Redesigning a minibinder against the repressor KorC

KorC is a bacterial transcriptional repressor, and the sequence used here is: MNNVIRTETLRPFSDGWTPPTGEEIKAVLSLVEERSGNKFTGVDASKYIGLPSETGRGKGSRTFRRWCKEGGIPYAAWALLCYKAGFGVIWESDEQRGEN

Its site is approached by a 93-residue minibinder that starts as: MSEELSSEEKIERMYEAVDKFSPEVQREIILRSPYKSEESMREAFKKEMQSNLEMLMEAYGVPKLTPEEEERVLEEMARRAGLEELYRKYMKS

Computed backbone of the complex, before any changes:
Amino acid sequence: MNNVIRTETLRPFSDGWTPPTGEEIKAVLSLVEERSGNKFTGVDASKYIGLPSETGRGKGSRTFRRWCKEGGIPYAAWALLCYKAGFGVIWESDEQRGEN
Amino acid sequence: MSEELSSEEKIERMYEAVDKFSPEVQREIILRSPYKSEESMREAFKKEMQSNLEMLMEAYGVPKLTPEEEERVLEEMARRAGLEELYRKYMKS
Repeated sequence: MNNVIRTETLRPFSDGWTPPTGEEIKAVLSLVEERSGNKFTGVDASKYIGLPSETGRGKGSRTFRRWCKEGGIPYAAWALLCYKAGFGVIWESDEQRGEN
Repeated sequence: MSEELSSEEKIERMYEAVDKFSPEVQREIILRSPYKSEESMREAFKKEMQSNLEMLMEAYGVPKLTPEEEERVLEEMARRAGLEELYRKYMKS
């Protein structure tokens, strides 16, 4: 699963962060599903990150769907999804992440 | 088609959007990231704030803001995240 999500997408924003592709965003949703054992849809993701979840005919925020198609997710939204998927707090250095 | 929003309506909608996009997480990202220099921090702060502004405008259906409207919203975003000092230092200079 980690083979789909490049490590440069998991770096702190100020330290070499590369925005994920739309495919990587979809992969993170799949990881959330695997971790929880429950479906985690674009609606769920939109709710979790604080976007309008009921646009797009039950498929989640139109903006979120665009990111899944074209990329371009902002760092904070991506970091929240990564946290949900089990990658921890990606805005901290590896040293900070391991200590608390 | 939707009616055009007044300046006040655009600002109000943006303020509501800012509250929903976790100001606490915004604050943590800015304050806890490992910056190599003050210039790096200034660049990161400006890019992150602008990126979040544009995302919220799109997600909540707010049409393009004037520079004055953008400044008001960015300042409020910073205020709600507890980043007023950085806003003054990096974005109002």

On KorC, the site combines helical residues, including Tyr75, Ala76 and Leu80, with loops carrying Phe13, Ser14, Gly50 to Pro52, Pro74, Trp91 and Glu92. Every structure and binding outcome described here is a computational prediction, not a measurement. Each design mutates the template, the best binder so far, and is compared with it.

Design 1 makes S51M in the starting binder's third helix, and the modelled interface deteriorates. The serine only grazes KorC Pro74, and with methionine no reliable binding pose emerges. A longer side chain may not fit here.

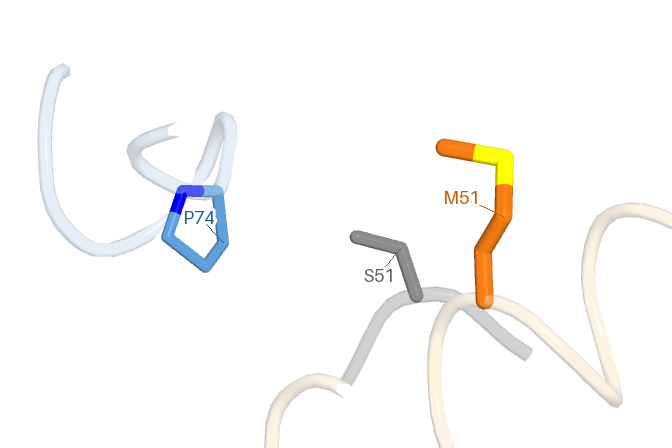
S51M near KorC Pro74, with the old side chain in gray, the new one in orange and target residues in blue. The close-ups each come from a single predicted structure, whose polar contacts are dashed; the discussion ignores those that don't recur across predictions.

With R32E+A44E+E48S, design 2, the modelled interface deteriorates sharply. No dependable pose remains. The mutations put one acid near KorC Glu92 and another where the binder's Ala44 meets KorC Phe13, so charge repulsion and buried charge are both possible causes.

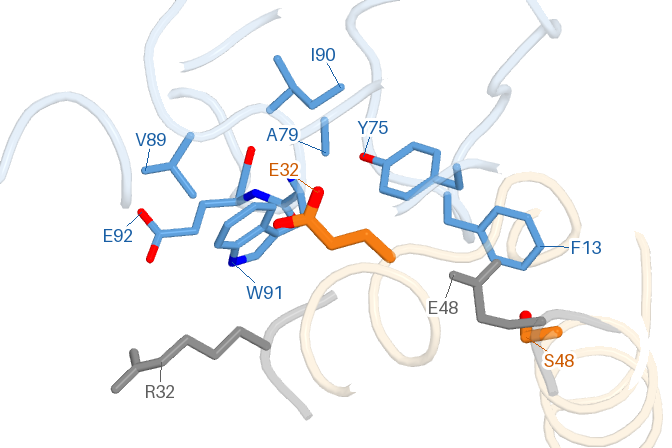
R32E and E48S laid onto the template's pose, near KorC Phe13, Tyr75, Trp91 and Glu92.

Design 3, I29L+Y35R+E48W, also brings a large deterioration. In the template, Ile29 rests against KorC Tyr75, Ala76 and Trp91, and Tyr35 against KorC Ser14. Reshaping both while enlarging position 48 leaves the pose uncertain, with no single mutation identifiable as the cause.

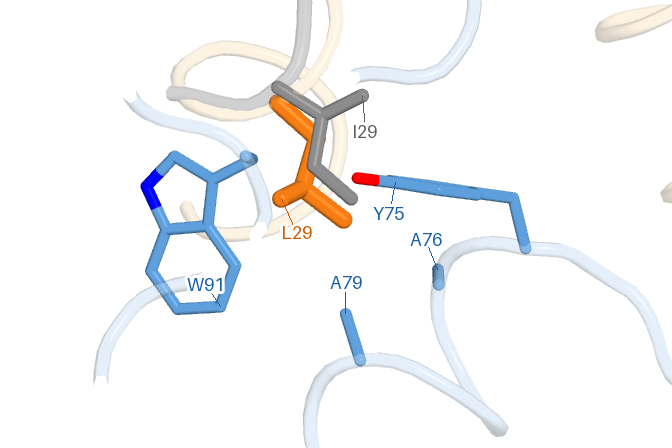
I29L beside KorC Tyr75, Ala76 and Trp91.

M14L+S40E+M57Q gives design 4, whose modelled interface is much poorer. None of the replaced residues touches the target consistently, so contacts do not explain why the pose becomes unreliable.

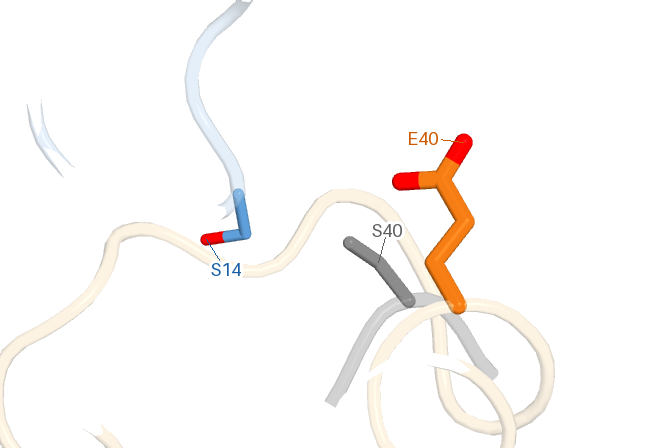
S40E with KorC Ser14.

In design 5, A59Y, the modelled interface deteriorates greatly. The binder's alanine lies at the edge of KorC Leu51, Pro52 and Thr63. Tyrosine yields no trustworthy pose, perhaps because its ring needs more room.

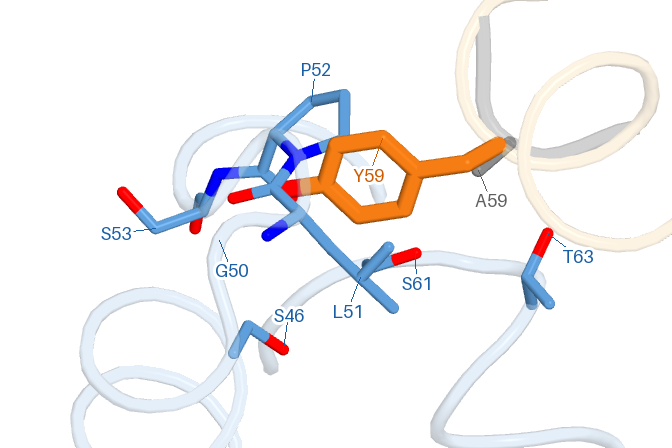
A59Y laid onto the template's pose, near KorC Leu51, Pro52 and Thr63.

Design 6 carries K20V and suffers a steep deterioration. The binder's loop lysine merely brushes KorC Ile49 and Gly50, yet valine leaves the complex without a clear pose. Its branching may restrict the loop's shape.

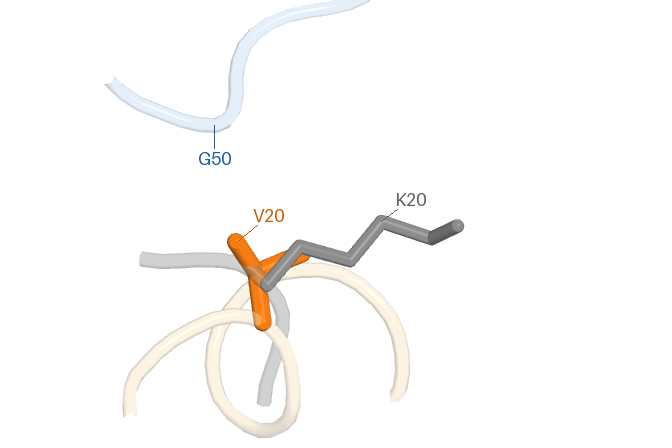
K20V laid onto the template's pose, beside KorC Gly50.

Design 7 combines K20N+R32K+S33Q, and the modelled interface improves. The binder's Lys32 forms a salt bridge with KorC Glu92, which arginine hardly reached. Gln33 extends farther than serine, packing against KorC Pro12, Phe13, Ser14 and Trp91 and hydrogen bonding to the backbone of Phe13 and Ser14 and to the Ser14 side chain. An amide suits this loop because it can both donate and accept hydrogen bonds. Asn20 remains peripheral, and the binder's Pro34 loses its backbone bond to KorC Ser14. All three mutations enter the template.

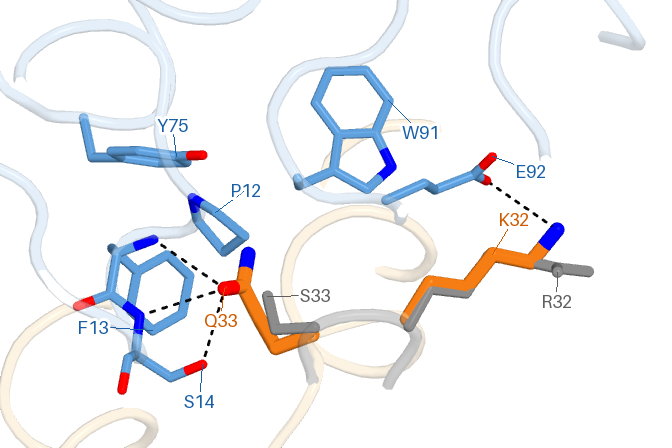
S33Q and R32K among KorC Phe13, Ser14, Trp91 and Glu92.

Under E28Y+Q33S+E58N, design 8, the modelled interface deteriorates badly. The mutations remove an acid near KorC Glu92, but also give up the glutamine's hydrogen bonds and the salt bridge from the binder's Glu58 to KorC Arg66. Either loss could explain the absence of a convincing pose.

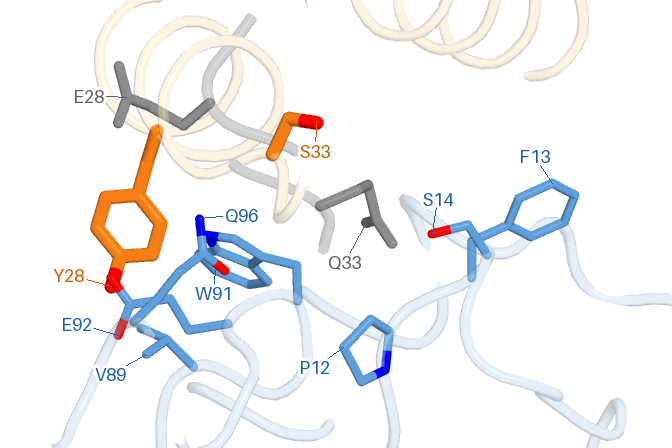
Q33S and E28Y near KorC Phe13, Ser14, Trp91 and Glu92.

Design 9 reverses an earlier mutation with N20K, and the modelled interface improves. Lysine, like asparagine, only skims KorC Ile49 and Gly50. Elsewhere the binder's Lys47 meets KorC Phe13, while Lys32 loses its salt bridge. The contacts give no clear reason, but the result suggests that design 7 owed its gain to position 32, position 33 or both. This becomes the template.

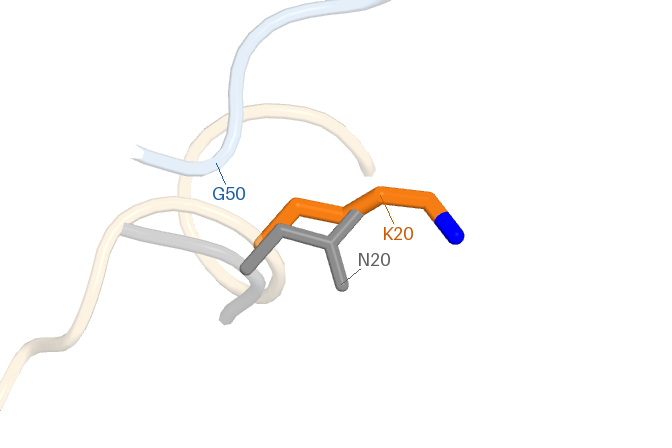
N20K beside KorC Gly50.

Improvement follows K47Y in design 10. Where lysine touches only KorC Phe13, tyrosine also packs against Trp17 and Pro74 and hydrogen bonds to the backbone of Ile73. A ring with a polar tip plausibly suits this aromatic patch. The binder shifts, and its Glu16 forms a salt bridge with KorC Arg57. Tyr47 is carried forward.

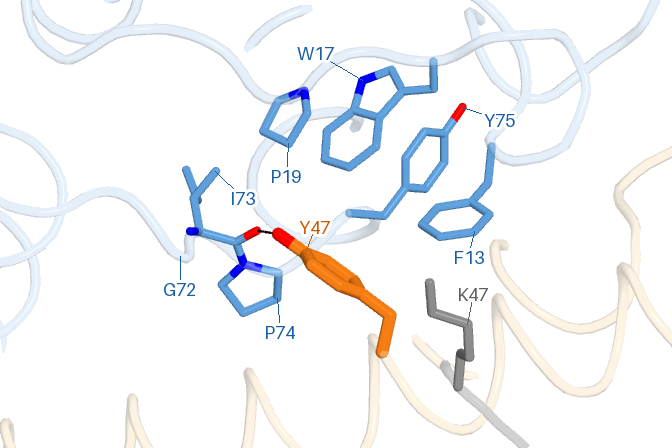
K47Y with KorC Phe13, Trp17, Ile73 and Pro74.

Design 11, R13E+Y47F+A59E, makes the modelled interface much worse. The binder's Glu59 gains hydrogen bonds along KorC Ser61 to Thr63, but Phe47 lacks the hydroxyl that bonded to KorC Ile73, and the binder's positions 13 and 16 both lose contact with KorC Arg57. These losses may outweigh the new bonds.

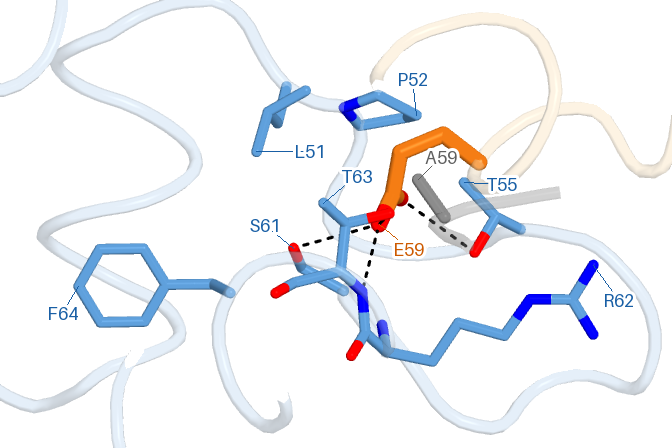
A59E near KorC Leu51, Pro52, Ser61, Arg62 and Thr63.

For design 12, F21Y+A44S+S51E, the deterioration is again large. The binder's Phe21 packs against KorC Gly50, whereas tyrosine makes only glancing contacts. Ser44 and Glu51 still meet KorC Phe13 and Pro74 respectively, but bring polar groups to nonpolar surfaces, which may be costly.

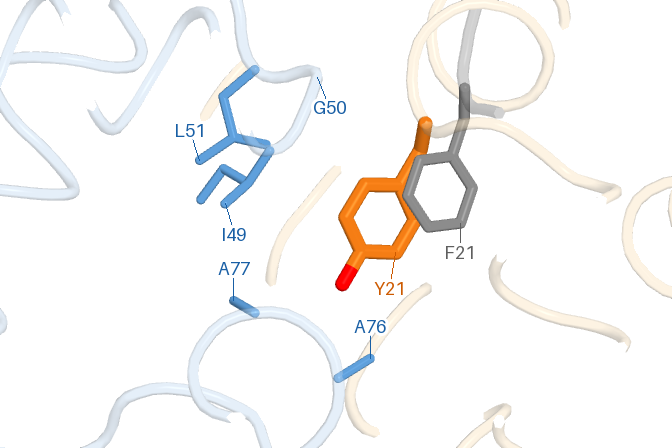
F21Y near KorC Ile49, Gly50 and Ala76, with the old binder laid onto the new pose.

Design 13 introduces Q26F+Y47K+E48L, and the modelled interface improves. Leu48 packs against KorC Phe13 and Tyr75, replacing a glutamate that hydrogen bonded to the backbone of KorC Tyr75 and Ala76. Phe26 makes little contact, and Lys47 keeps only KorC Phe13. The pose shifts away from KorC Arg57, while the binder's Phe21 settles onto KorC Ala76 and Leu80. Nonpolar packing seems to repay the lost polar bonds, although no mutation can be credited alone. The template adopts all three.

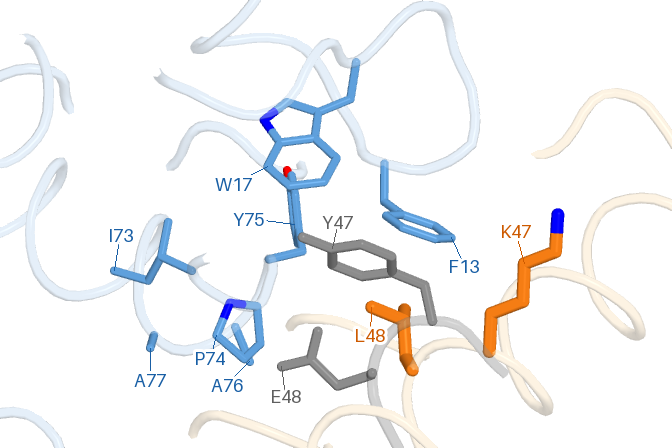
Y47K and E48L near KorC Phe13, Trp17, Pro74 and Tyr75.

With F21Y+K47R+L48R in design 14, the modelled interface deteriorates markedly. The binder takes a different pose. Tyr21 stays on KorC Ala76 and Leu80, but both arginines leave KorC Phe13: Arg47 bonds to the backbone around KorC Gln96, and Arg48 pairs with KorC Glu92. These polar contacts appear to be poor substitutes for the aromatic patch.

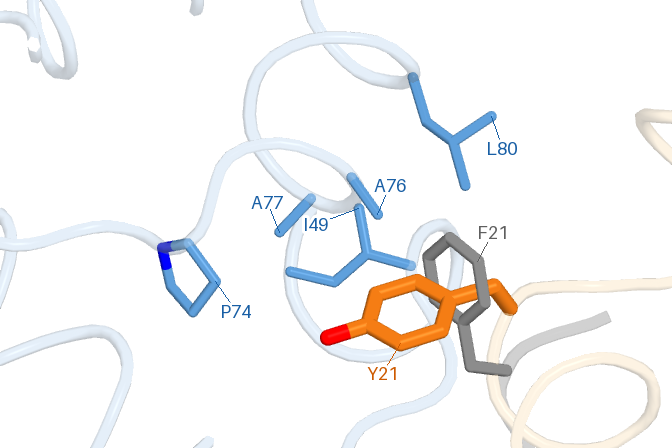
F21Y beside KorC Ala76, Ala77 and Leu80.

Design 15 is I29A+L48Y+M55L, and its modelled interface is far poorer. No credible pose survives. All three mutations alter nonpolar contacts, including the fit of the binder's flexible Met55 against KorC Leu51, Trp67 and Pro74, which branched leucine may not reproduce.

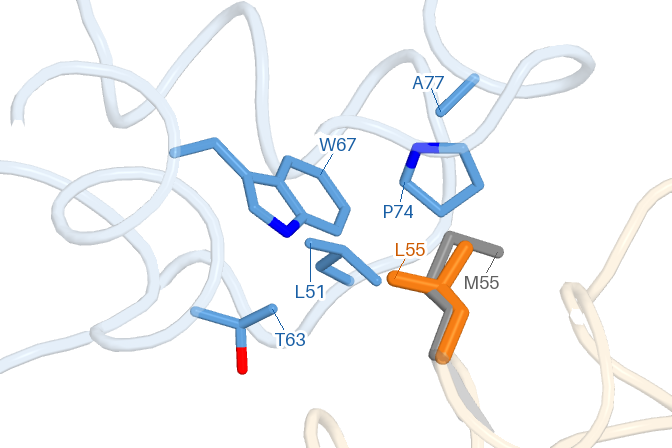
M55L laid onto the template's pose, near KorC Leu51, Trp67 and Pro74.

I29A+Q33S+Y60F, design 16, causes a severe deterioration. Besides shrinking the binder's Ile29, it removes the Gln33 amide and the Tyr60 hydroxyl, which bonds to the backbone of KorC Gly50. Weakening several anchors together could explain the uncertain pose.

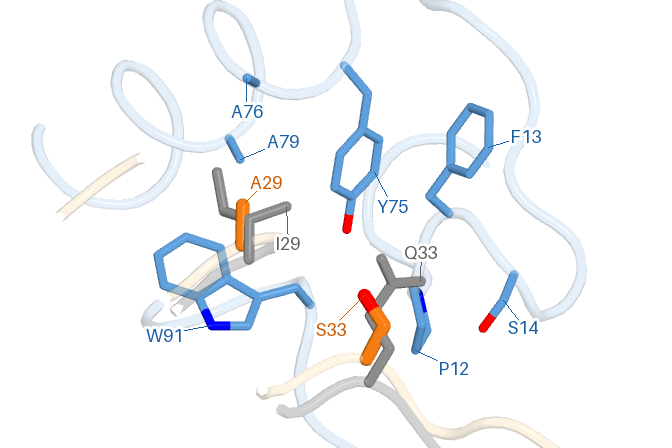
Q33S and I29A laid onto the template's pose, near KorC Phe13, Ser14, Tyr75 and Trp91.

The modelled interface of design 17, K32Y+A44L+M55Y, deteriorates heavily. Larger side chains now occupy the binder positions facing KorC Phe13 and Trp67. Crowding may be why no settled pose is found.

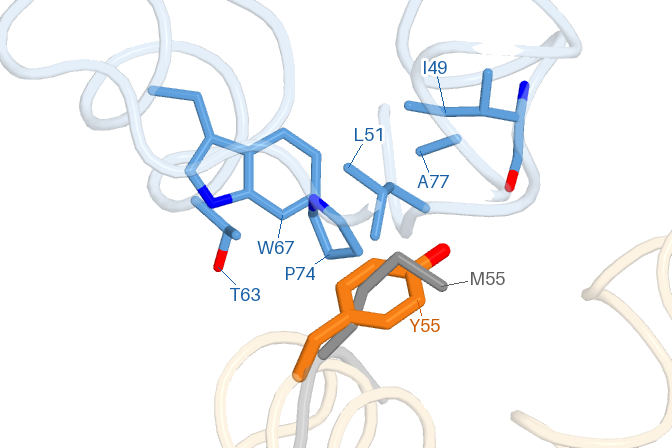
M55Y near KorC Leu51, Trp67 and Pro74.

Design 18 applies I29Y+K32M+Y35F, with a large deterioration. The binder docks differently: Tyr29 leaves KorC Trp91 and bonds to the backbone of KorC Ile49, Met32 meets KorC Pro74, and Phe35 moves from KorC Ser14 to Pro52. Tyrosine may be too large for the isoleucine's place.

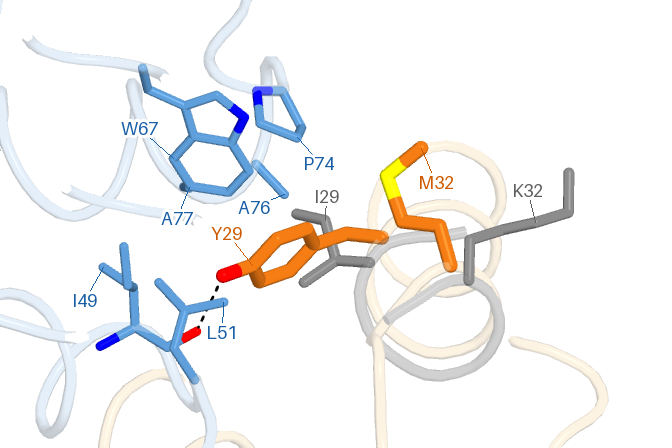
I29Y and K32M near KorC Ile49, Pro74 and Ala76, with the old binder laid onto the new pose.

In design 19, I29A alone, the modelled interface deteriorates substantially. Alanine keeps contact with KorC Trp91 but loses Tyr75 and Ala76, and the binder's Phe21 slips off KorC Leu80. Isoleucine probably fills a central space, and its removal could by itself account for designs 15 and 16.

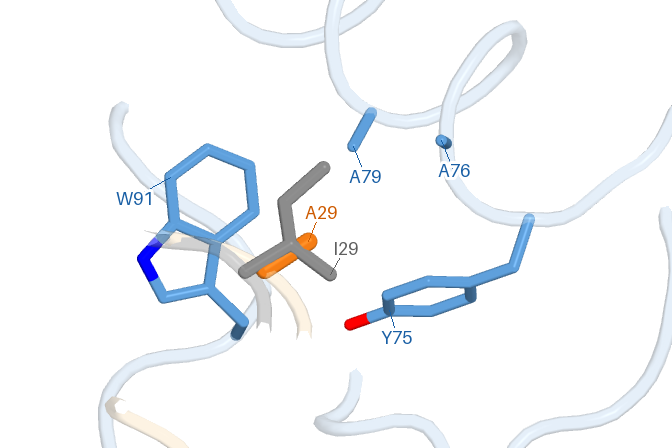
I29A with KorC Tyr75, Ala76 and Trp91.

Design 13 is the best overall, with a confidently modelled interface that is greatly improved over the start. It retains Q26F+R32K+S33Q+E48L, and its sequence is: MSEELSSEEKIERMYEAVDKFSPEVFREIILKQPYKSEESMREAFKKLMQSNLEMLMEAYGVPKLTPEEEERVLEEMARRAGLEELYRKYMKS

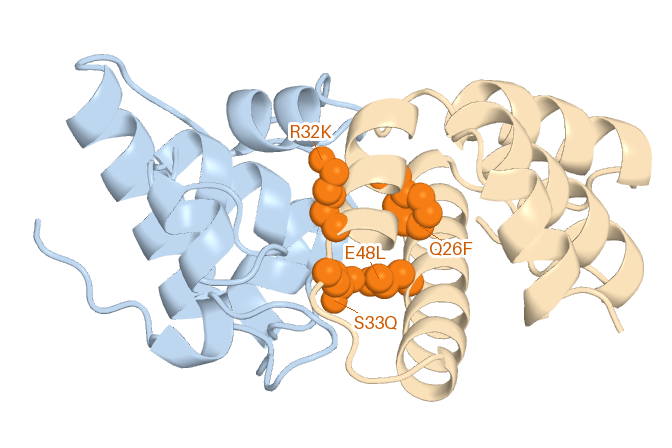
The final complex, with KorC in pale blue, the binder in pale orange and side chains that differ from the start as orange spheres.

The predictions favor a binder with a closely fitted nonpolar center. Its Ile29 covers KorC Tyr75, Ala76 and Trp91, Phe21 and Val25 meet KorC Leu80, Ala44 and Leu48 face KorC Phe13, and Met55 lies against KorC Trp67 and Pro74. Around this center they favor well-placed polar groups: Gln33 bonding to the KorC Phe13 and Ser14 backbone, Tyr60 to the KorC Gly50 backbone, and Glu58 pairing with KorC Arg66. Lysine is preferred at binder position 20, while position 47 accepts lysine or tyrosine depending on its neighbors and the pose.

Single mutations argue against alanine at binder position 29, valine at 20, methionine at 51 and tyrosine at 59. Combined mutations suggest, less firmly, avoiding charged residues against KorC Phe13 at positions 44 and 48, or a shorter side chain at 33. New hydrogen bonds and salt bridges do not necessarily raise predicted binding strength when they come at the expense of the existing fit.